Client: One arginine stands out on this face of AdaA, the bifunctional transcriptional activator and DNA repair enzyme, with three binder residues gathered around it.

The target sequence is: MSRAAEETNRRMLRARDAMDRDYARPLDVPALARIAHVSPAHFSRTFRATFGETPHRYLQRRRVERAMYLLRETGRSVTDIAFAVGFASPGTFSRTFRDIVGRSPRAYREEAVAAGVPTCFTMAWSRPD

The starting minibinder is: MTKQEKGLELYDKLQNKVFDIQDLLLDLSRVFPGDKELHKIAKRIPDDLYRALDEIFAEIKKQ

Structure prediction before any mutation:
């Protein structure tokens, strides 16, 4: 990997870190491009070349990961969780959740509730032996 | 309970039924793995239902 490619990777990581902090907010490509020192027109392509997925797909995965946590740890409705993690609609959330997780938000919650353990204890329980 | 609150309770039940319908459609498509038309239907129906649910949610919020 060239020096220029390594510098590009570091700049893309800074943009990704910003996305990790603000995943519930709309994707702001101009702001992320400024962080990465690339033009907005090139940001999505450079991000994909660096990480193997588009910024939008990365953001969806982060939101779904947070939703999985809220489904396990709270009694909040699927609709409330969808908005809380940054989806514009419950329908888009439900489709995206199933695409990424392989089951509906309700089915995921039911499986986690059937296990009957808190998140902190669940993490210790779920560790591979 | 307000009419909007009751509407949201029924909305939640409708959403859960759509999850069940999607599961069954996926099961049906797996019974016939070579049937491309059935797989298209099994994807289309849940997409349409989720869009309809979003419309219903918006109408209830107006109340």
């Amino acid at each position: 990997m060239s020096r220029a490619a390594e510098e590009t990777n570091r700049r893309m990581l800074r943009a990704r870190d910003a996305m990790d902090r603000d995943y519930a907010r709309p994707l702001d490509v101009p702001a992320l491009a400024r962080i990465a020192h690339v033009s907005p027109a090139h940001f999505s392509r450079t991000f994909r070349a660096t990480f193997g997925e588009t910024p939008h797909r990365y953001l969806q995965r982060r939101r779904v990961e947070r939703a999985m946590y809220l489904l396990r740890e709270t009694g909040r409705s699927v609709t409330d969780i969808a908005f809380a993690v940054g989806f514009a609609s419950p329908g888009t959330f439900s489709r995206t959740f199933r695409d990424i997780v392989g089951r509906s938000p309700r089915a995921y919650r039911e499986e986690a509730v059937a296990a009957g353990v808190p998140t902190c204890f669940t993490m210790a329980w779920s560790r591979p032996d | 309970m307000t009419k909007q609150e009751k509407g949201l309770e029924l909305y939640d039940k409708l959403q859960n039924k759509v999850f069940d319908i999607q599961d069954l459609l996926l099961d049906l498509s797996r019974v016939f793995p070579g049937d491309k038309e059935l797989h298209k239907i099994a994807k289309r129906i849940p997409d349409d239902l989720y869009r309809a649910l979003d419309e219903i949610f918006a109408e209830i919020k107006k109340q």

Consultant: That is target Arg106, which meets binder Asn16, Phe19 and Asp20. Residues numbered 77 and above here are the target's, and lower numbers are the binder's. All structures and outcomes are computed predictions, untested by experiment. Each variant is compared with its parent, the best design so far.

Client: What happens with Asp23Gln and Asp54Ser?

Consultant: The pair is predicted to be strongly deleterious. In the parent, Asp23 on helix 1 forms a salt bridge with Arg98, while Asp54 on helix 2 hydrogen-bonds to Ser89 and the Gly91 backbone. The variant loses both charges and has no reliable placement, so neither mutation can be singled out.

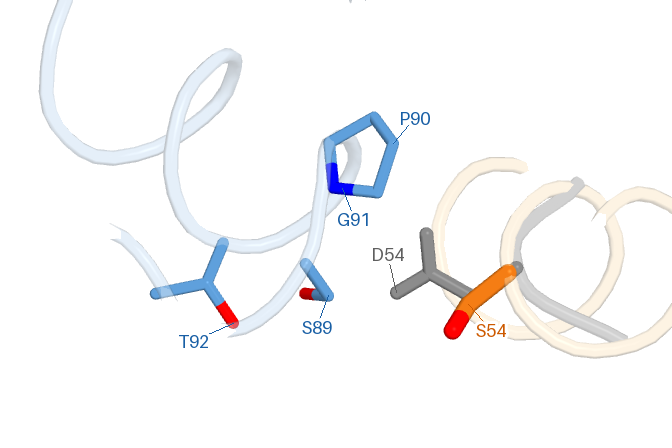
Asp54Ser overlaid on the parent's pose near target Ser89 and Gly91, with the old side chain gray, the new one orange and target residues blue. The close-ups each come from a single predicted structure, whose polar contacts are dashed; some don't hold up in repeat predictions, and the text doesn't count them.

Client: And Phe57Lys?

Consultant: It gives a far poorer predicted binder. Phe57, on helix 2, rests against Thr79 and Phe83. The variant's position is uncertain, but a flexible, charged lysine probably cannot replace a ring on that largely nonpolar patch.

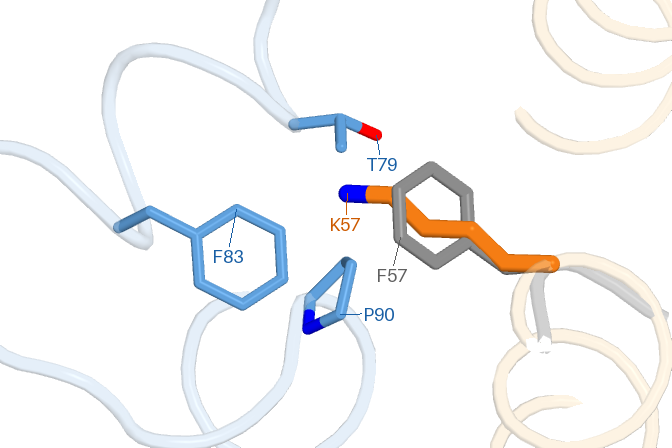
Phe57Lys overlaid on the parent's pose beside target Thr79, Phe83 and Pro90.

Client: How does Gln15Asn fare?

Consultant: It is predicted to be highly deleterious. Gln15, on helix 1, touches Val78 and hydrogen-bonds to Thr79. Asparagine keeps the amide but is one carbon shorter, so lost reach may be the cause, though there is no trustworthy complex to confirm it.

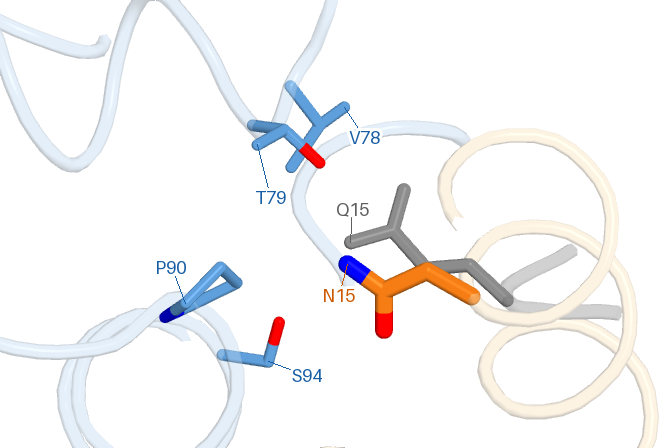
Gln15Asn near target Val78, Thr79, Pro90 and Ser94.

Client: What about Asn16Phe with Asp23Gly?

Consultant: That variant is a much poorer predicted binder. The parent's Asn16 lies against Arg106 and shares a backbone hydrogen bond with it, while Asp23 pairs with Arg98. Phenylalanine might crowd the site and glycine might loosen helix 1, but no dependable arrangement emerges.

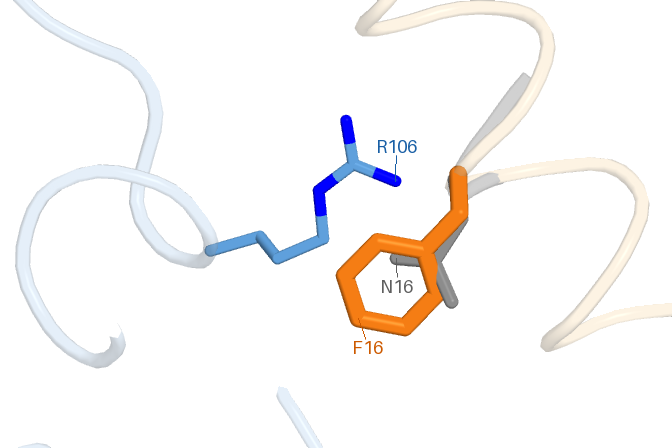
Asn16Phe overlaid on the parent's pose beside target Arg106.

Client: And Gln22Arg together with Phe57Lys?

Consultant: They are predicted to be strongly deleterious. Gln22, on helix 1, leans on Arg98, where another arginine could be repelled. However, the docking is unresolved and Phe57Lys alone causes a large drop, so this says little about position 22.

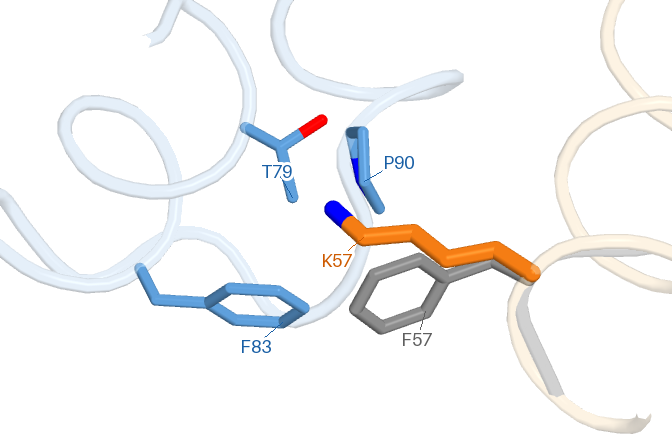
Phe57Lys from this pair, overlaid on the parent's pose near target Thr79 and Phe83.

Client: What do Glu9Lys and Phe19Gln do?

Consultant: They make a poorer predicted binder. Position 9, on helix 1, has no consistent target contact with either side chain. Phe19 nestles among Val78, Ser94, Ser104, Pro105 and Arg106, whereas glutamine retains only Ser104 and Arg106, hydrogen-bonding to the latter's backbone. Asp12, Gln22 and Asp23 gain hydrogen bonds, but Gln15 disengages and Asn16 loses its backbone bond. The missing ring is the likelier cause, though it is not isolated.

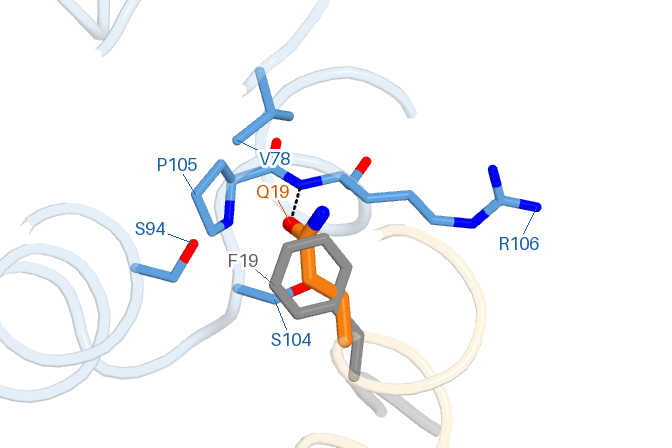
Phe19Gln among target Val78, Ser94, Ser104, Pro105 and Arg106.

Client: What about Phe19Met alone?

Consultant: It is predicted to be severely deleterious. Methionine is hydrophobic too, yet the variant finds no convincing fit. This suggests that the pocket depends on the flat shape of the phenyl ring as well as its nonpolar character.

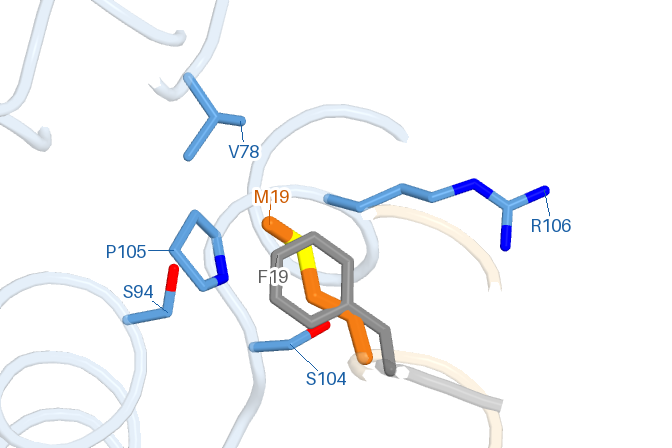
Phe19Met with target Val78, Ser94, Ser104, Pro105 and Arg106.

Client: How about Gln15Arg and Asn16Ser?

Consultant: The result is a far poorer predicted binder. The parent's contacts with Val78, Thr79 and Arg106 give way to an uncertain interface. Arginine adds positive charge near an arginine-rich surface and serine offers less packing area, so either could contribute.

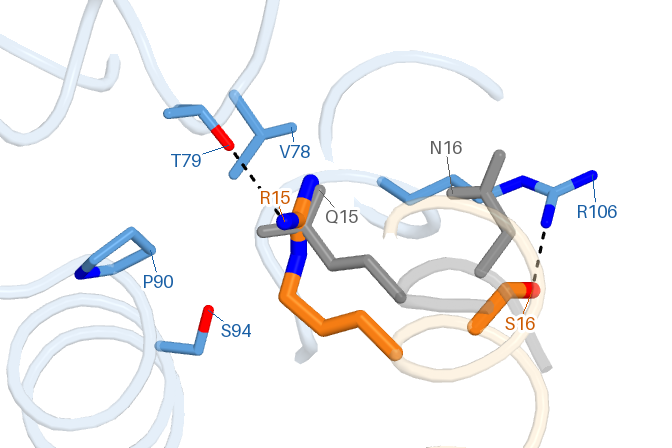
Gln15Arg and Asn16Ser near target Val78, Thr79 and Arg106.

Client: And Gln22Glu with Asp47Gln?

Consultant: Together they are predicted to be neutral, and the parent stays. Glu22 keeps the packing against Arg98 and adds a salt bridge, while position 47, on helix 2, only grazes Arg95 before and after. The new bridge may add little, or the mutations may offset each other.

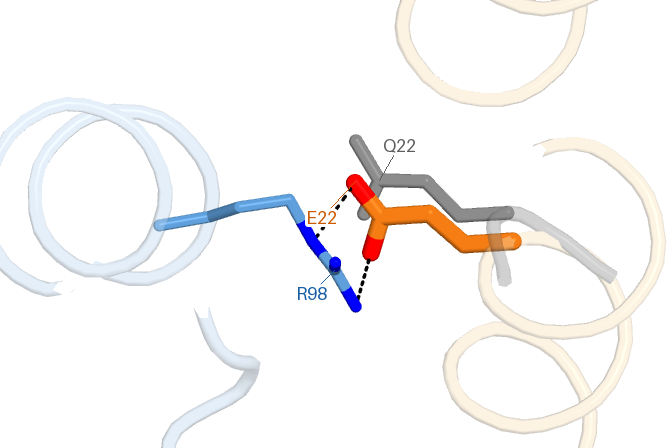
Gln22Glu beside target Arg98.

Client: What comes of Leu26Phe and Tyr50Arg?

Consultant: This combination is predicted to be highly deleterious. Leu26, on helix 1, contacts Arg98, and Tyr50, on helix 2, lies across Gly91, Ser94 and Arg95. The variant cannot be placed with confidence. Repulsion from Arg95 is plausible, as is crowding by the larger residue at 26.

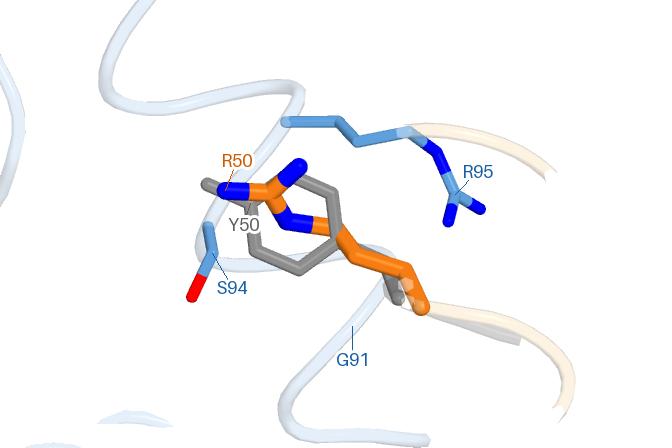
Tyr50Arg overlaid on the parent's pose near target Gly91, Ser94 and Arg95.

Client: And Phe19Leu with Asp23Pro?

Consultant: That is a much poorer predicted binder. It gives up the ring in the pocket and the acid facing Arg98, and its binding mode is unclear. Proline also tends to disrupt helices, so the fold itself may suffer.

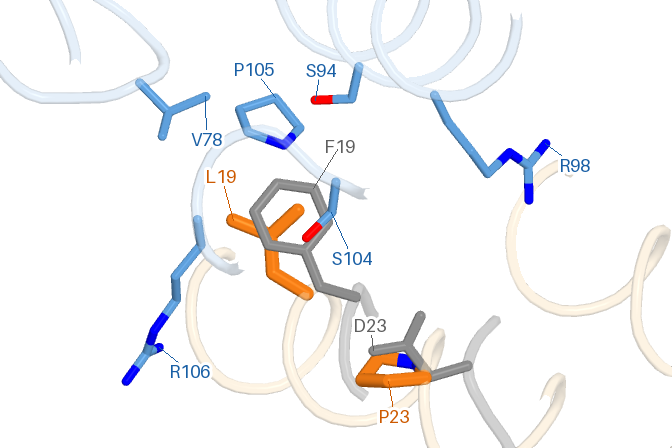
Phe19Leu and Asp23Pro near target Val78, Arg98, Ser104 and Arg106.

Client: How does Gln15Leu fare?

Consultant: It is predicted to be beneficial, and this variant becomes the parent. Leucine keeps the Val78 contact but cannot hydrogen-bond to Thr79, which now bonds to Asp12. Tyr11 settles against Pro90, and Asp23 trades its Arg98 salt bridge for a hydrogen bond to the Ser104 backbone. Given the asparagine result, a nonpolar side chain seems to suit the surroundings of Val78.

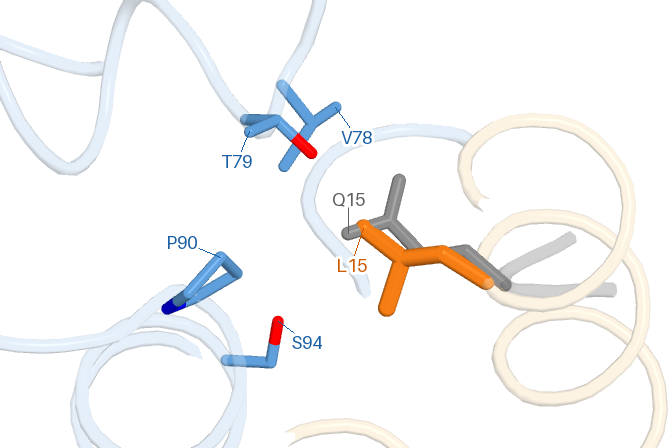
Gln15Leu near target Val78, Thr79, Pro90 and Ser94.

Client: What do Phe19Trp and Arg51His do to that parent?

Consultant: They yield a far poorer predicted binder. Tryptophan stays in the pocket and hydrogen-bonds to Ser94, while position 51, on helix 2, only brushes Arg95 either way. Asn16 exchanges packing on Arg106 for a hydrogen bond, Leu15 leaves Val78, and Asp47 stops packing against Arg95. The larger ring may displace its neighbors, although a cost from histidine cannot be excluded.

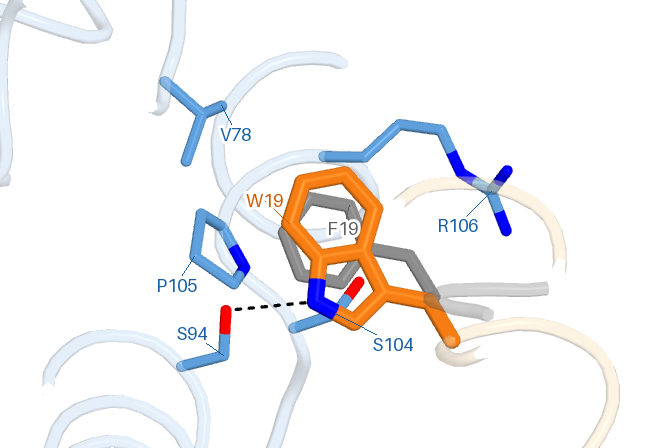
Phe19Trp among target Val78, Ser94, Ser104, Pro105 and Arg106.

Client: What about Asp12His and Arg51Asp?

Consultant: The pair is predicted to be beneficial, and both carry forward. His12, on helix 1, packs against Thr79 in place of the earlier hydrogen bond. Asp51 forms a salt bridge with Arg95, and Asp47 swaps its packing there for a salt bridge and a backbone hydrogen bond. The Tyr11 contact with Pro90 and the Leu15 contact with Val78 disappear. Turning a like charge into an opposite one beside Arg95 is a plausible explanation, but the gain belongs to the pair.

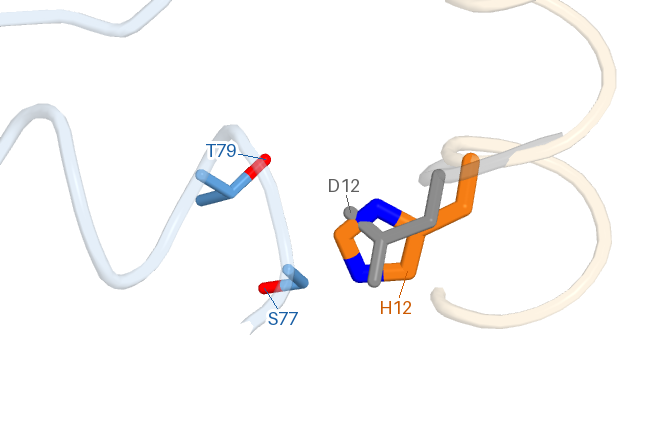
Asp12His beside target Ser77 and Thr79.

Client: And His12Arg with Pro46Ala?

Consultant: This is a better predicted binder and becomes the parent. Arg12 gives up the Thr79 packing and just skims Ser77, while position 46 has only a glancing contact with Arg98 as either residue. The contacts do not explain the gain. Replacing proline may steady helix 2, but that mutation is not examined alone.

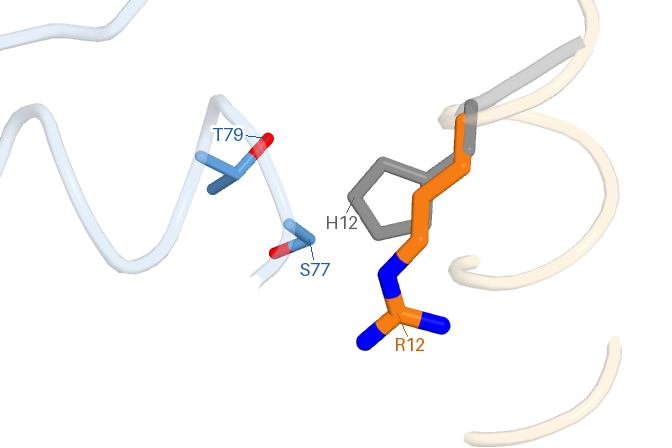
His12Arg beside target Ser77 and Thr79.

Client: What happens with Leu26Ile and Tyr50Asp?

Consultant: They are predicted to be deleterious. Isoleucine preserves the contacts that Leu26 now makes with Arg98 and Arg103. Asp50 still touches Gly91 and Arg95, hydrogen-bonds to Ser94 and forms a salt bridge with Arg98. Elsewhere, Phe57 reaches Pro90 and Lys43 no longer sits close to Arg98, but Phe19 loses Ser94. The new polar contacts may not compensate for tyrosine's broad ring, or isoleucine may suit the helix less well.

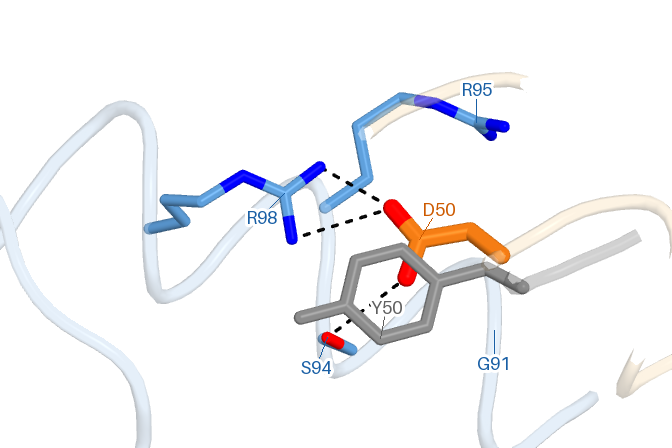
Tyr50Asp near target Gly91, Ser94, Arg95 and Arg98.

Client: Which design is best overall?

Consultant: The one carrying Asp12Arg, Gln15Leu, Pro46Ala and Arg51Asp relative to the start. It is a far better predicted binder than the starting design, with a confidently modelled interface.

Its sequence is: MTKQEKGLELYRKLLNKVFDIQDLLLDLSRVFPGDKELHKIAKRIADDLYDALDEIFAEIKKQ

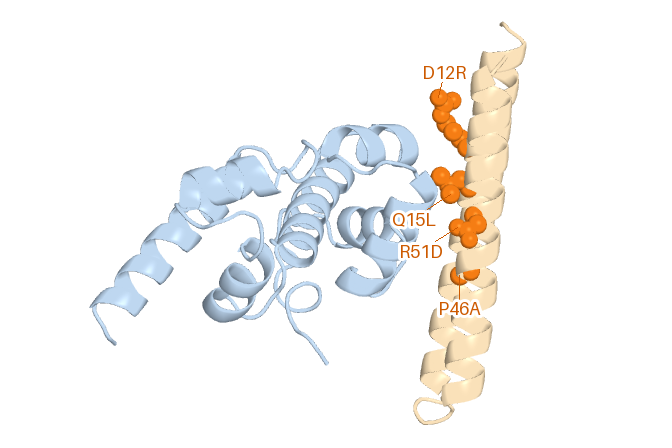
The final complex, with the target pale blue, the binder pale orange and side chains that differ from the start as orange spheres.

Client: So what does this target want from a binder?

Consultant: The predictions favor aromatic packing bordered by acids. Phe19 fills the pocket between Val78 and Pro105, Phe57 covers Thr79 and Phe83, and Tyr50 lies over Gly91, Ser94 and Arg95. Around them, Asp20 pairs with Arg106, Asp47 with Arg95 and Arg98, and Asp51 with Arg95. Asp23 hydrogen-bonds to Ser104, and Asp54 to Ser89 and Gly91. Asn16, Gln22 and Leu26 rest against the target's arginines.

They also favor leucine at 15, although its Val78 contact does not persist, and, on paired evidence only, arginine at 12 and alanine at 46. They disfavor replacing Phe19, even with another hydrophobic residue, as well as lysine at 57, asparagine at 15 and both pairs that put a charge at 50. Acids appear most useful where they face a target arginine and leave the aromatic contacts intact.